Scientist: The target is a DinB family protein from Cytobacillus.
Target sequence: MIENVSNHIQTVRLLTIQSLEKINPAFISTVPKGFNNNIHWNFGHIAYIQERLVFELTGERMGIGSEYETFFAAGTAPHLWQGNPPSILEIKDVLQEQTERVISVAKNKFTKTLPTPFTNKMGITFQTVGECILFSTFHEGMHLETIKRIYKSTKNK
Starting binder sequence: VSDEEVREYVDALFDSEDDDDDAGAEALAERIQPLGFSGEDREEVRRLFRALARGRISFSEVLRRLER

Predicted starting complex, target first:
């Protein structure tokens, strides 16, 4: 059994929040050459996928509205958006609020089997809540690296 | 891990102009995925995700080993 999962969850989310606070808001909407999305989309995508992996797939209630799926689900992109997505400030509030809910699921259900095993588009099959949680922090890290690359590409233009 | 330590990492991540930054899966394994773990767990997480980054094991194998 992995110890310190709650501390890991908290630390990775703190990195995400501080990265969001660090980034100049003027750069969040730019889709630089070689990319299919922007910083705004990536933060929203982190929030959306966290709700799916930790809550929807584990039998818990999602804490976000359906607009997060509309704007930030896999297969969406800023050039396809119709209407106004949740603002970066709203996304920050969601990201902050999620931490306690994710930790609660981790403490109560980490070893529990999912209601139904899930295989994602990458071919990864999740059978337990703990696998969903560990993938969720890995997924968050992947998108933080994408955010970094977009930012540097935009800044160095 | 303190707020100040995370802020220092964030600053290094976004203020760097050099090509010295690791990108993608190696950055995840070395700098992000071990965050907040300690002792044997931290070393195991780092080891498994480094192997993942190098194509030596699958993510499903990482998950199975971490649950044991």
């Amino acid at each position: 059994m992995i110890e310190n999962v709650s501390n890991h969850i908290q630390t990775v989310r703190l990195l995400t929040i501080q990265s969001l606070e660090k980034i100049n808001p003027a750069f969040i909407s730019t889709v630089p050459k070689g990319f299919n999305n922007n910083i705004h989309w990536n933060f929203g995508h982190i929030a959306y996928i966290q709700e799916r992996l930790v809550f929807e797939l584990t039998g818990e209630r999602m804490g976000i509205g359906s607009e997060y799926e509309t704007f930030f689900a896999a297969g969406t992109a800023p050039h396809l958006w119709q209407g106004n997505p949740p603002s970066i400030l709203e996304i920050k509030d969601v990201l902050q609020e999620q931490t306690e809910r994710v930790i609660s699921v981790a403490k109560n259900k980490f070893t529990k089997t999912l209601p139904t095993p899930f295989t994602n588009k990458m071919g990864i099959t999740f059978q337990t809540v703990g696998e969903c949680i560990l993938f969720s922090t890995f997924h968050e890290g992947m998108h933080l690296e994408t955010i970094k690359r977009i930012y540097k590409s935009t800044k160095n233009k | 891990v303190s707020d100040e330590e995370v802020r220092e990492y964030v600053d290094a991540l976004f203020d760097s102009e050099d090509d010295d930054d690791d990108a993608g899966a190696e950055a995840l394994a070395e700098r992000i995925q071990p965050l907040g773990f300690s002792g044997e767990d931290r070393e195991e997480v780092r080891r498994l995700f480094r192997a993942l980054a190098r194509g030596r094991i699958s993510f499903s194998e990482v998950l199975r080993r971490l649950e044991r």
Every structure and every binding outcome discussed here is computed by a structure prediction model, not measured in a laboratory. The first step makes two mutations in the binder, E30F + G36S. Residue 30 is in helix 2 and residue 36 is in the loop after it. What happens?

Colleague: The pair is predicted to bind much worse than the starting design, so the start remains the parent. In the parent, Glu30 has no lasting contact with the target, while the backbone of Gly36 hydrogen-bonds to the target's Asn7. With both mutations in place, the model doesn't settle on a position for the binder, so the new contacts can't be read. Serine is bigger than glycine and may crowd the loop, but the pair can't say which mutation matters.

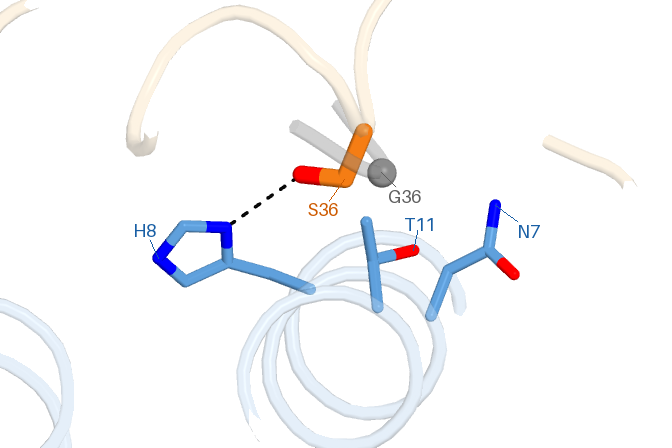
Close-up of G36S, with the old side chain in gray, the new one in orange, and the target's Asn7, His8 and Thr11 in blue. Only one of the repeated predictions is pictured each time, with dashes for its possible hydrogen bonds; the text goes by what most predictions agree on, which may be fewer bonds.

Scientist: The next step stays in that loop with L35S + F37T. How does the parent respond to those?

Colleague: Binding is predicted to weaken greatly, and the parent stays. Before the change, binder Leu35 packs against the target's Thr11 and its backbone hydrogen-bonds to His8. Phe37 lies against the target's Ile2, Asn4, Val5 and His8. Afterwards no reliable placement emerges. Both mutations swap a greasy side chain for a smaller, more polar one, so lost hydrophobic packing is a likely reason, though the two effects can't be separated.

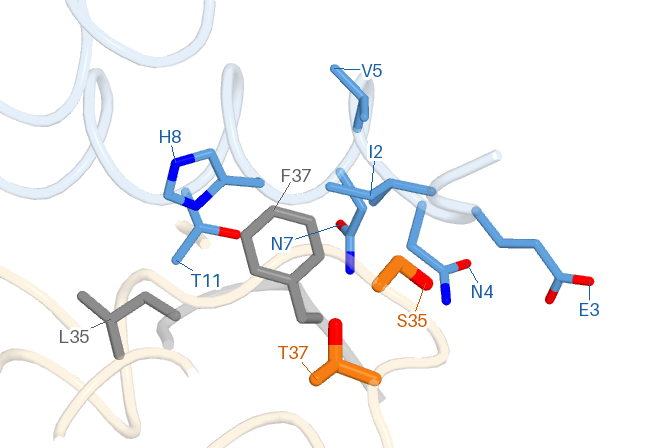
Close-up of L35S and F37T, with the variant laid onto the earlier design's pose and the target's Ile2, Glu3, Asn4, Val5, Asn7, His8 and Thr11 drawn.

Scientist: Now a single mutation in helix 1, D11S. What does it do?

Colleague: D11S is strongly disfavored by the calculation, and the parent is unchanged. Asp11 forms a salt bridge with the target's Lys22. Serine has no charge, so it can't replace that attraction, which probably accounts for at least part of the predicted loss. The model gives no dependable pose for the variant, so nothing more can be said about its contacts.

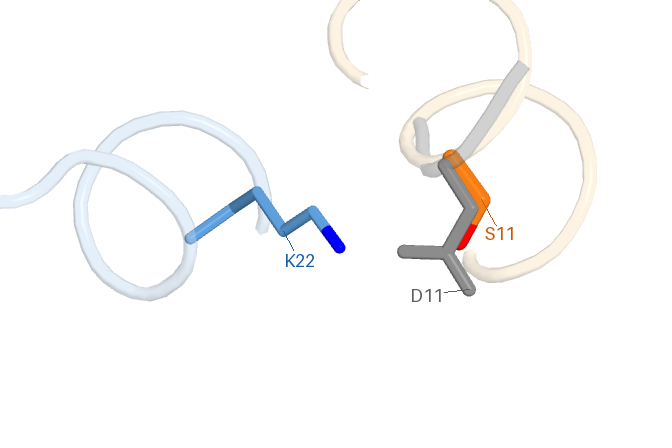
Close-up of D11S beside the target's Lys22.

Scientist: The following step is D3E + E67A, near the start of helix 1 and near the end of helix 4. What is the outcome?

Colleague: This pair is predicted to bind better, and it becomes the parent. Residue 3 keeps its backbone hydrogen bond to the target's Gln18, and the longer Glu3 also packs on Leu14. At position 67, glutamate packs on the target's Thr128, whereas alanine packs on Phe110, Gly130 and Glu131. Removing a negative charge next to the target's Glu131 may help, but the step doesn't show how the gain divides between the two mutations. Elsewhere, binder Ser38 gains a backbone hydrogen bond to Asn4, the Ser60 side chain gains one to the backbone of Thr125, and Leu63 now packs on Phe135.

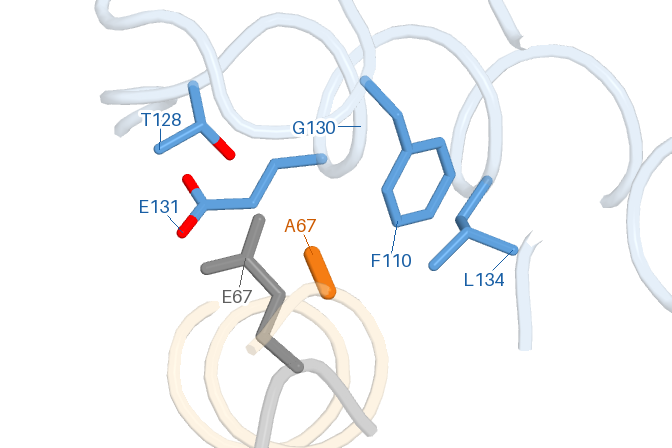
Close-up of E67A, with the target's Phe110, Thr128, Gly130, Glu131 and Leu134 drawn.

Scientist: On that new parent, the step is R31Y + F49L, in helices 2 and 3. Does it help?

Colleague: No, it is expected to hurt badly, and both mutations are dropped. Arg31 sits close to the target's Lys148, a like charge that tyrosine would remove. Phe49 packs on the target's Phe138, and leucine there is smaller and not aromatic. Weaker packing on Phe138 could therefore contribute, but the variant has no trustworthy pose, and neither mutation can be blamed on its own.

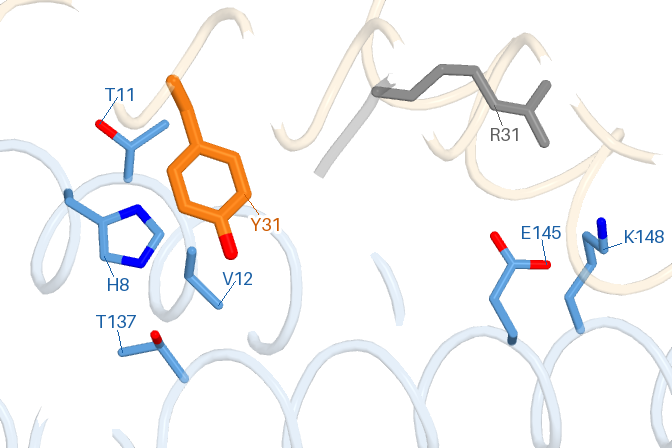
Close-up of R31Y, with the variant laid onto the earlier design's pose and the target's His8, Thr11, Val12, Thr137, Glu145 and Lys148 drawn.

Scientist: Next comes L13I + L35F, one mutation in helix 1 and one in the loop after helix 2. What is predicted?

Colleague: Much weaker binding, so the parent holds. Leu13 packs on the target's Lys148, and its backbone hydrogen-bonds to Lys152. Leu35 packs on Thr11, with its backbone bonded to His8. Again the variant's position is too uncertain to read. Isoleucine is close to leucine in size while phenylalanine is considerably larger, so L35F looks the more disruptive of the two, but that is only a guess from this pair.

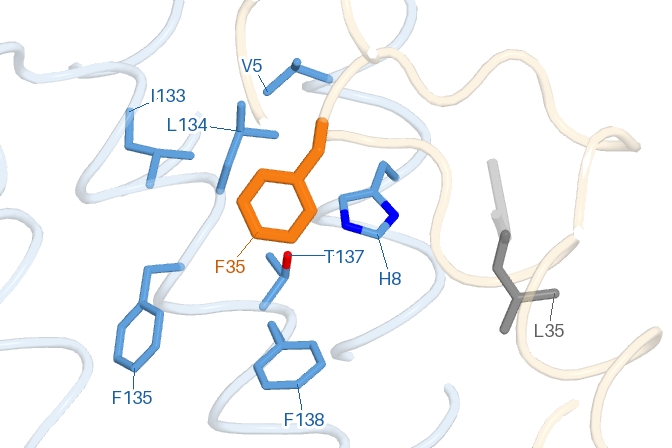
Close-up of L35F, with the variant laid onto the earlier design's pose and the target's Val5, His8, Ile133, Leu134, Phe135, Thr137 and Phe138 drawn.

Scientist: E30F now returns, this time without a partner. What does it do in helix 2?

Colleague: It is favored by the calculation and is carried forward into the parent. Glu30 had no steady partner on the target, whereas Phe30 packs on Phe138. Pairing two aromatic side chains is a plausible source of the predicted gain, which comes even though Leu35 loses its packing on Thr11. It also suggests that E30F wasn't the problem in its earlier pairing with G36S, although the parent has changed since then.

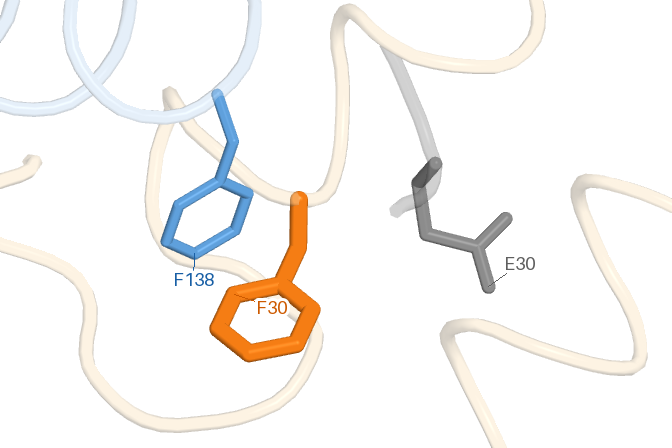
Close-up of E30F, with the old binder laid onto the new pose and the target's Phe138 drawn.

Scientist: And G36S by itself, on this parent?

Colleague: It is predicted to bind far more weakly, so glycine stays. That is surprising from the contacts alone. Gly36 only grazes the target's Asn4, Asn7, His8 and Thr11, while Ser36 hydrogen-bonds to His8, packs on His8 and Thr11, and makes a backbone hydrogen bond to Asn7. Binder Arg64 even gains a hydrogen bond to Gln127. The listed contacts don't explain the loss; perhaps this tight spot simply has little room for a side chain.

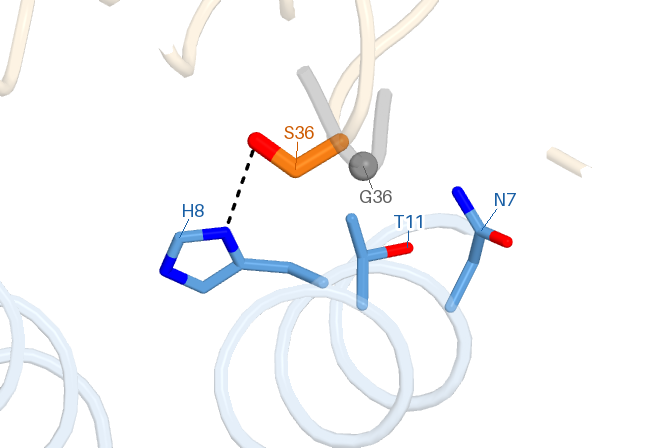
Close-up of G36S, with the target's Asn7, His8 and Thr11 drawn.

Scientist: In helix 4, the step is L63R. How does a charged residue do there?

Colleague: Much worse, according to the prediction, and the parent keeps Leu63. Leucine packs on the target's Phe126, Glu131, Leu134 and Phe135. Arginine gains a salt bridge with Glu131 and a hydrogen bond to Thr128, but it no longer packs on Phe126 or Phe135. Ser60 also loses its hydrogen bond to the backbone of Thr125. A likely reading is that a charged side chain poorly replaces a greasy one beside those two phenylalanines, even with a salt bridge in return.

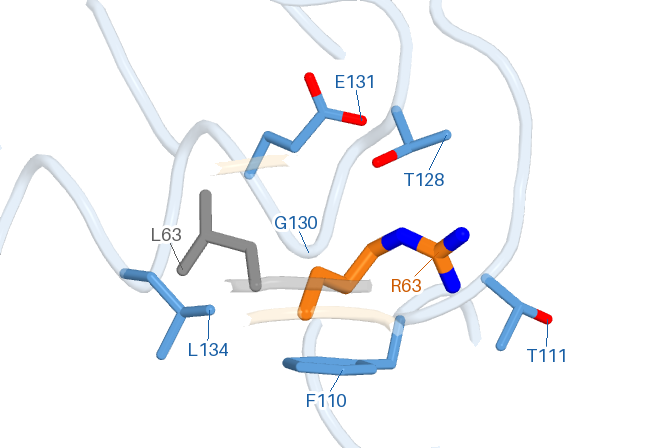
Close-up of L63R, with the old binder laid onto the new pose and the target's Phe110, Thr111, Thr128, Gly130, Glu131 and Leu134 drawn.

Scientist: The next step is I32L + S60Y, in helices 2 and 4. What comes out?

Colleague: The pair is predicted to weaken binding severely, and the parent survives. Ile32 packs on the target's Val12 and Leu15, and the Ser60 side chain hydrogen-bonds to the backbone of Thr125. The model can't place the variant with confidence. Tyrosine is far bulkier than serine and may not fit at position 60, but I32L could also contribute.

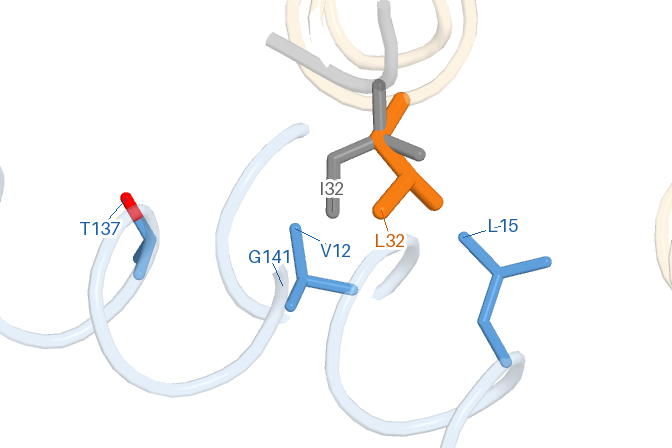
Close-up of I32L, with the target's Val12, Leu15, Thr137 and Gly141 drawn.

Scientist: What about E26I + F37L, in the loops on either side of helix 2?

Colleague: That step is expected to hurt a great deal, so neither mutation is kept. Glu26 has no steady contact with the target. Phe37 packs on the target's Asn4 and His8, and leucine offers less surface and no aromatic ring. That may matter, since F37T also sits in a pair with a poor prediction, yet no step tests position 37 alone. The variant's own contacts remain unresolved.

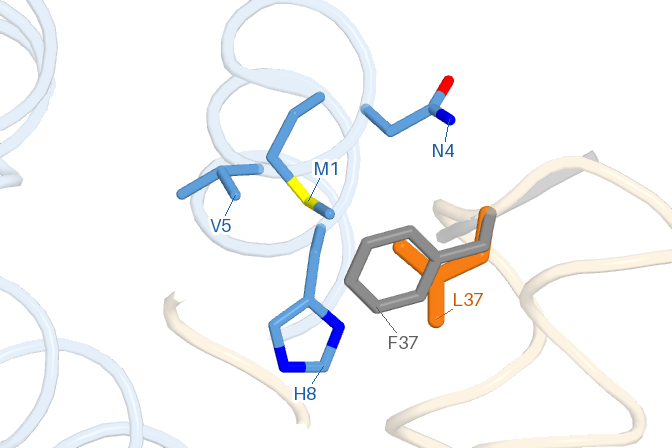
Close-up of F37L, with the target's Met1, Asn4, Val5 and His8 drawn.

Scientist: L13I + G36S combines two mutations already seen in other settings. Where does it land?

Colleague: It is predicted to bind worse than the parent, which stays in place. Ile13 keeps both of leucine's interactions: packing on the target's Lys148 and a backbone hydrogen bond to Lys152. Ser36 hydrogen-bonds to His8 and packs on His8 and Thr11. At the other end of the interface, Ser60 loses its bond to the backbone of Thr125, and Ala67 no longer packs on Gly130 or Glu131. G36S is the likelier cause, given its poor prediction alone.

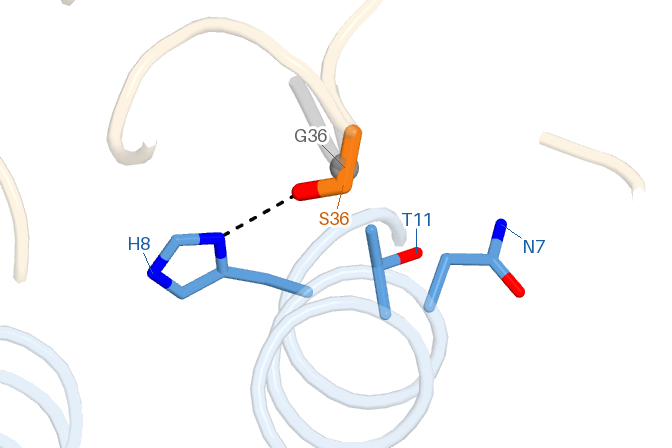
Close-up of G36S, with the target's Asn7, His8 and Thr11 drawn.

Scientist: Then L13I alone. What does the calculation say?

Colleague: L13I is predicted to strengthen binding, and it joins the parent. Its own contacts, to Lys148 and Lys152, are the same as leucine's, so they don't account for the gain. Elsewhere, Leu35 packs on the target's Thr11 again, and Arg31 is no longer close to the like-charged Lys148. Easing that repulsion may contribute.

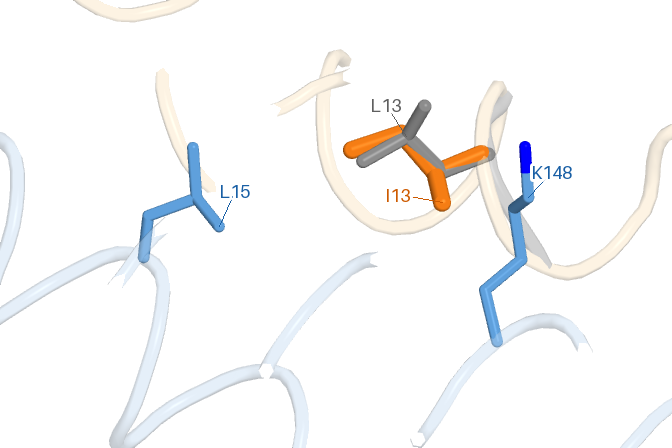
Close-up of L13I, with the target's Leu15 and Lys148 drawn.

Scientist: With Ile13 in place, L35F is tried alone. Does the larger ring gain anything?

Colleague: It is disfavored by a wide margin, and Leu35 stays. Phe35 keeps the backbone hydrogen bond to His8 and the packing on Thr11, and adds packing on the target's Leu15. The contacts therefore don't explain the loss, though the ring's extra size may strain the fit. Since L13I does well alone, L35F is also the probable culprit in their earlier pairing.

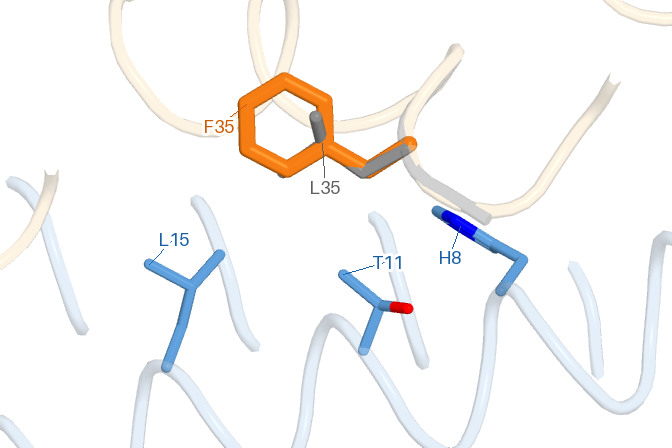
Close-up of L35F, with the target's His8, Thr11 and Leu15 drawn.

Scientist: D19E lengthens an acidic side chain in the loop after helix 1. Any effect?

Colleague: Essentially none is predicted, and the parent keeps Asp19. Aspartate makes only marginal contact with the target's Lys152, while Glu19 hydrogen-bonds to Asn156. Nearby, binder Asp22 gains a salt bridge with Lys148 but also comes close to the like-charged Glu145. Those two changes may roughly offset each other.

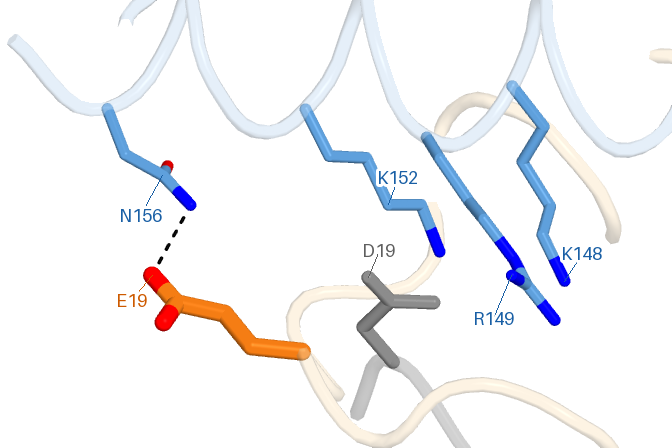
Close-up of D19E, with the target's Lys148, Arg149, Lys152 and Asn156 drawn.

Scientist: A27K puts a positive charge in the loop just before helix 2. What does that bring?

Colleague: Binding is predicted to be about the same, so the parent is unchanged. Ala27 lightly touches the target's Glu145, and so does Lys27. The opposite charges form no salt bridge in the model, which fits the flat result. Arg7 loses its packing on Gln18.

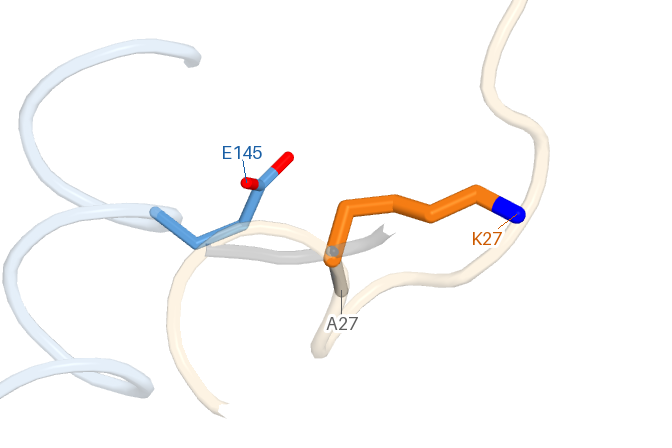
Close-up of A27K, with the target's Glu145 drawn.

Scientist: And G36S + S60Q, in the loop and in helix 4?

Colleague: The pair is predicted to bind much more weakly, and the parent stays. Gln60 retains serine's side-chain hydrogen bond to the backbone of Thr125. Ser36 again hydrogen-bonds to His8 and packs on His8 and Thr11, but the backbones of Gln33 and Leu35 both lose their hydrogen bonds to His8, and Leu35 loses its packing on Thr11. A side chain at position 36 may disturb its neighbors, though S60Q isn't tested separately.

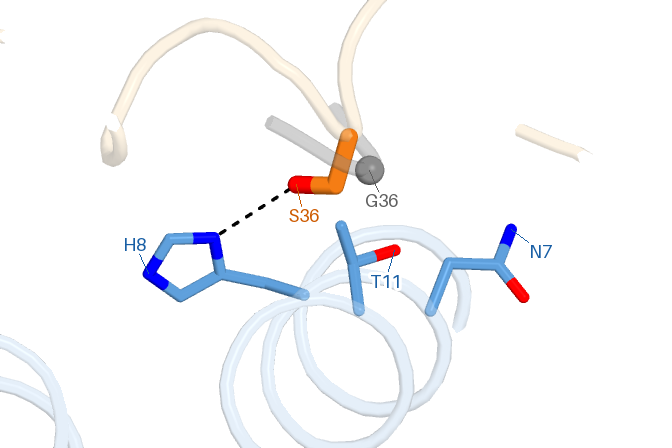
Close-up of G36S, with the target's Asn7, His8 and Thr11 drawn.

Scientist: Which design is the overall best, then, and how does it compare with the start?

Colleague: It is the parent that carries D3E, E67A, E30F and L13I, and it is predicted to bind far better than the starting design.
Final binder sequence: VSEEEVREYVDAIFDSEDDDDDAGAEALAFRIQPLGFSGEDREEVRRLFRALARGRISFSEVLRRLAR

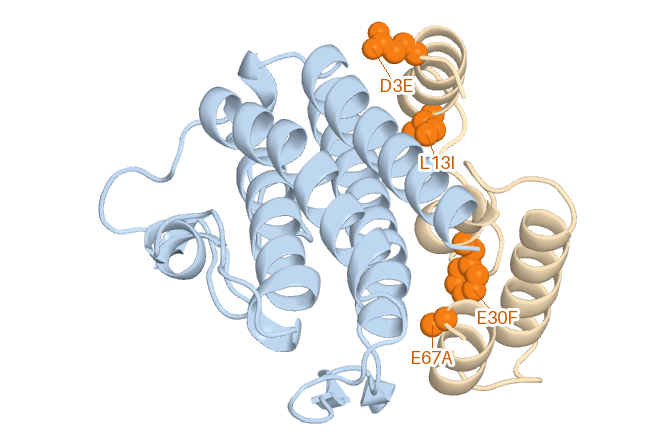
The whole final complex, with the target in pale blue, the binder in pale orange, and the side chains that differ from the start as orange spheres.

Scientist: What does this target want from a binder?

Colleague: The predictions favor greasy side chains over its hydrophobic patches. An aromatic at position 30 suits the target's Phe138, and leucine at 63 suits Phe126, Leu134 and Phe135; arginine at 63 is best avoided, even though it finds a salt bridge. Phe37 and Phe49 also look worth keeping, but their replacements are tested only in pairs.

Charge matters in particular places. Asp11 should stay acidic to face Lys22. Alanine at 67, beside Glu131, is favored only together with glutamate at 3, so their separate value is unknown.

The loop after helix 2 is the least forgiving region. Position 36 should remain glycine, since every step with serine there is predicted to do worse, including the one that tests it alone. Position 35 should remain leucine: phenylalanine is disfavored alone, and serine is disfavored in a pair. Isoleucine is preferred at 13, for reasons the contacts leave open. Positions 19 and 27 tolerate the changes tried, with no predicted benefit.

The broader lesson is that extra contacts don't guarantee a better prediction. Ser36, Phe35 and Arg63 all gain interactions with the target, and all are predicted to weaken binding.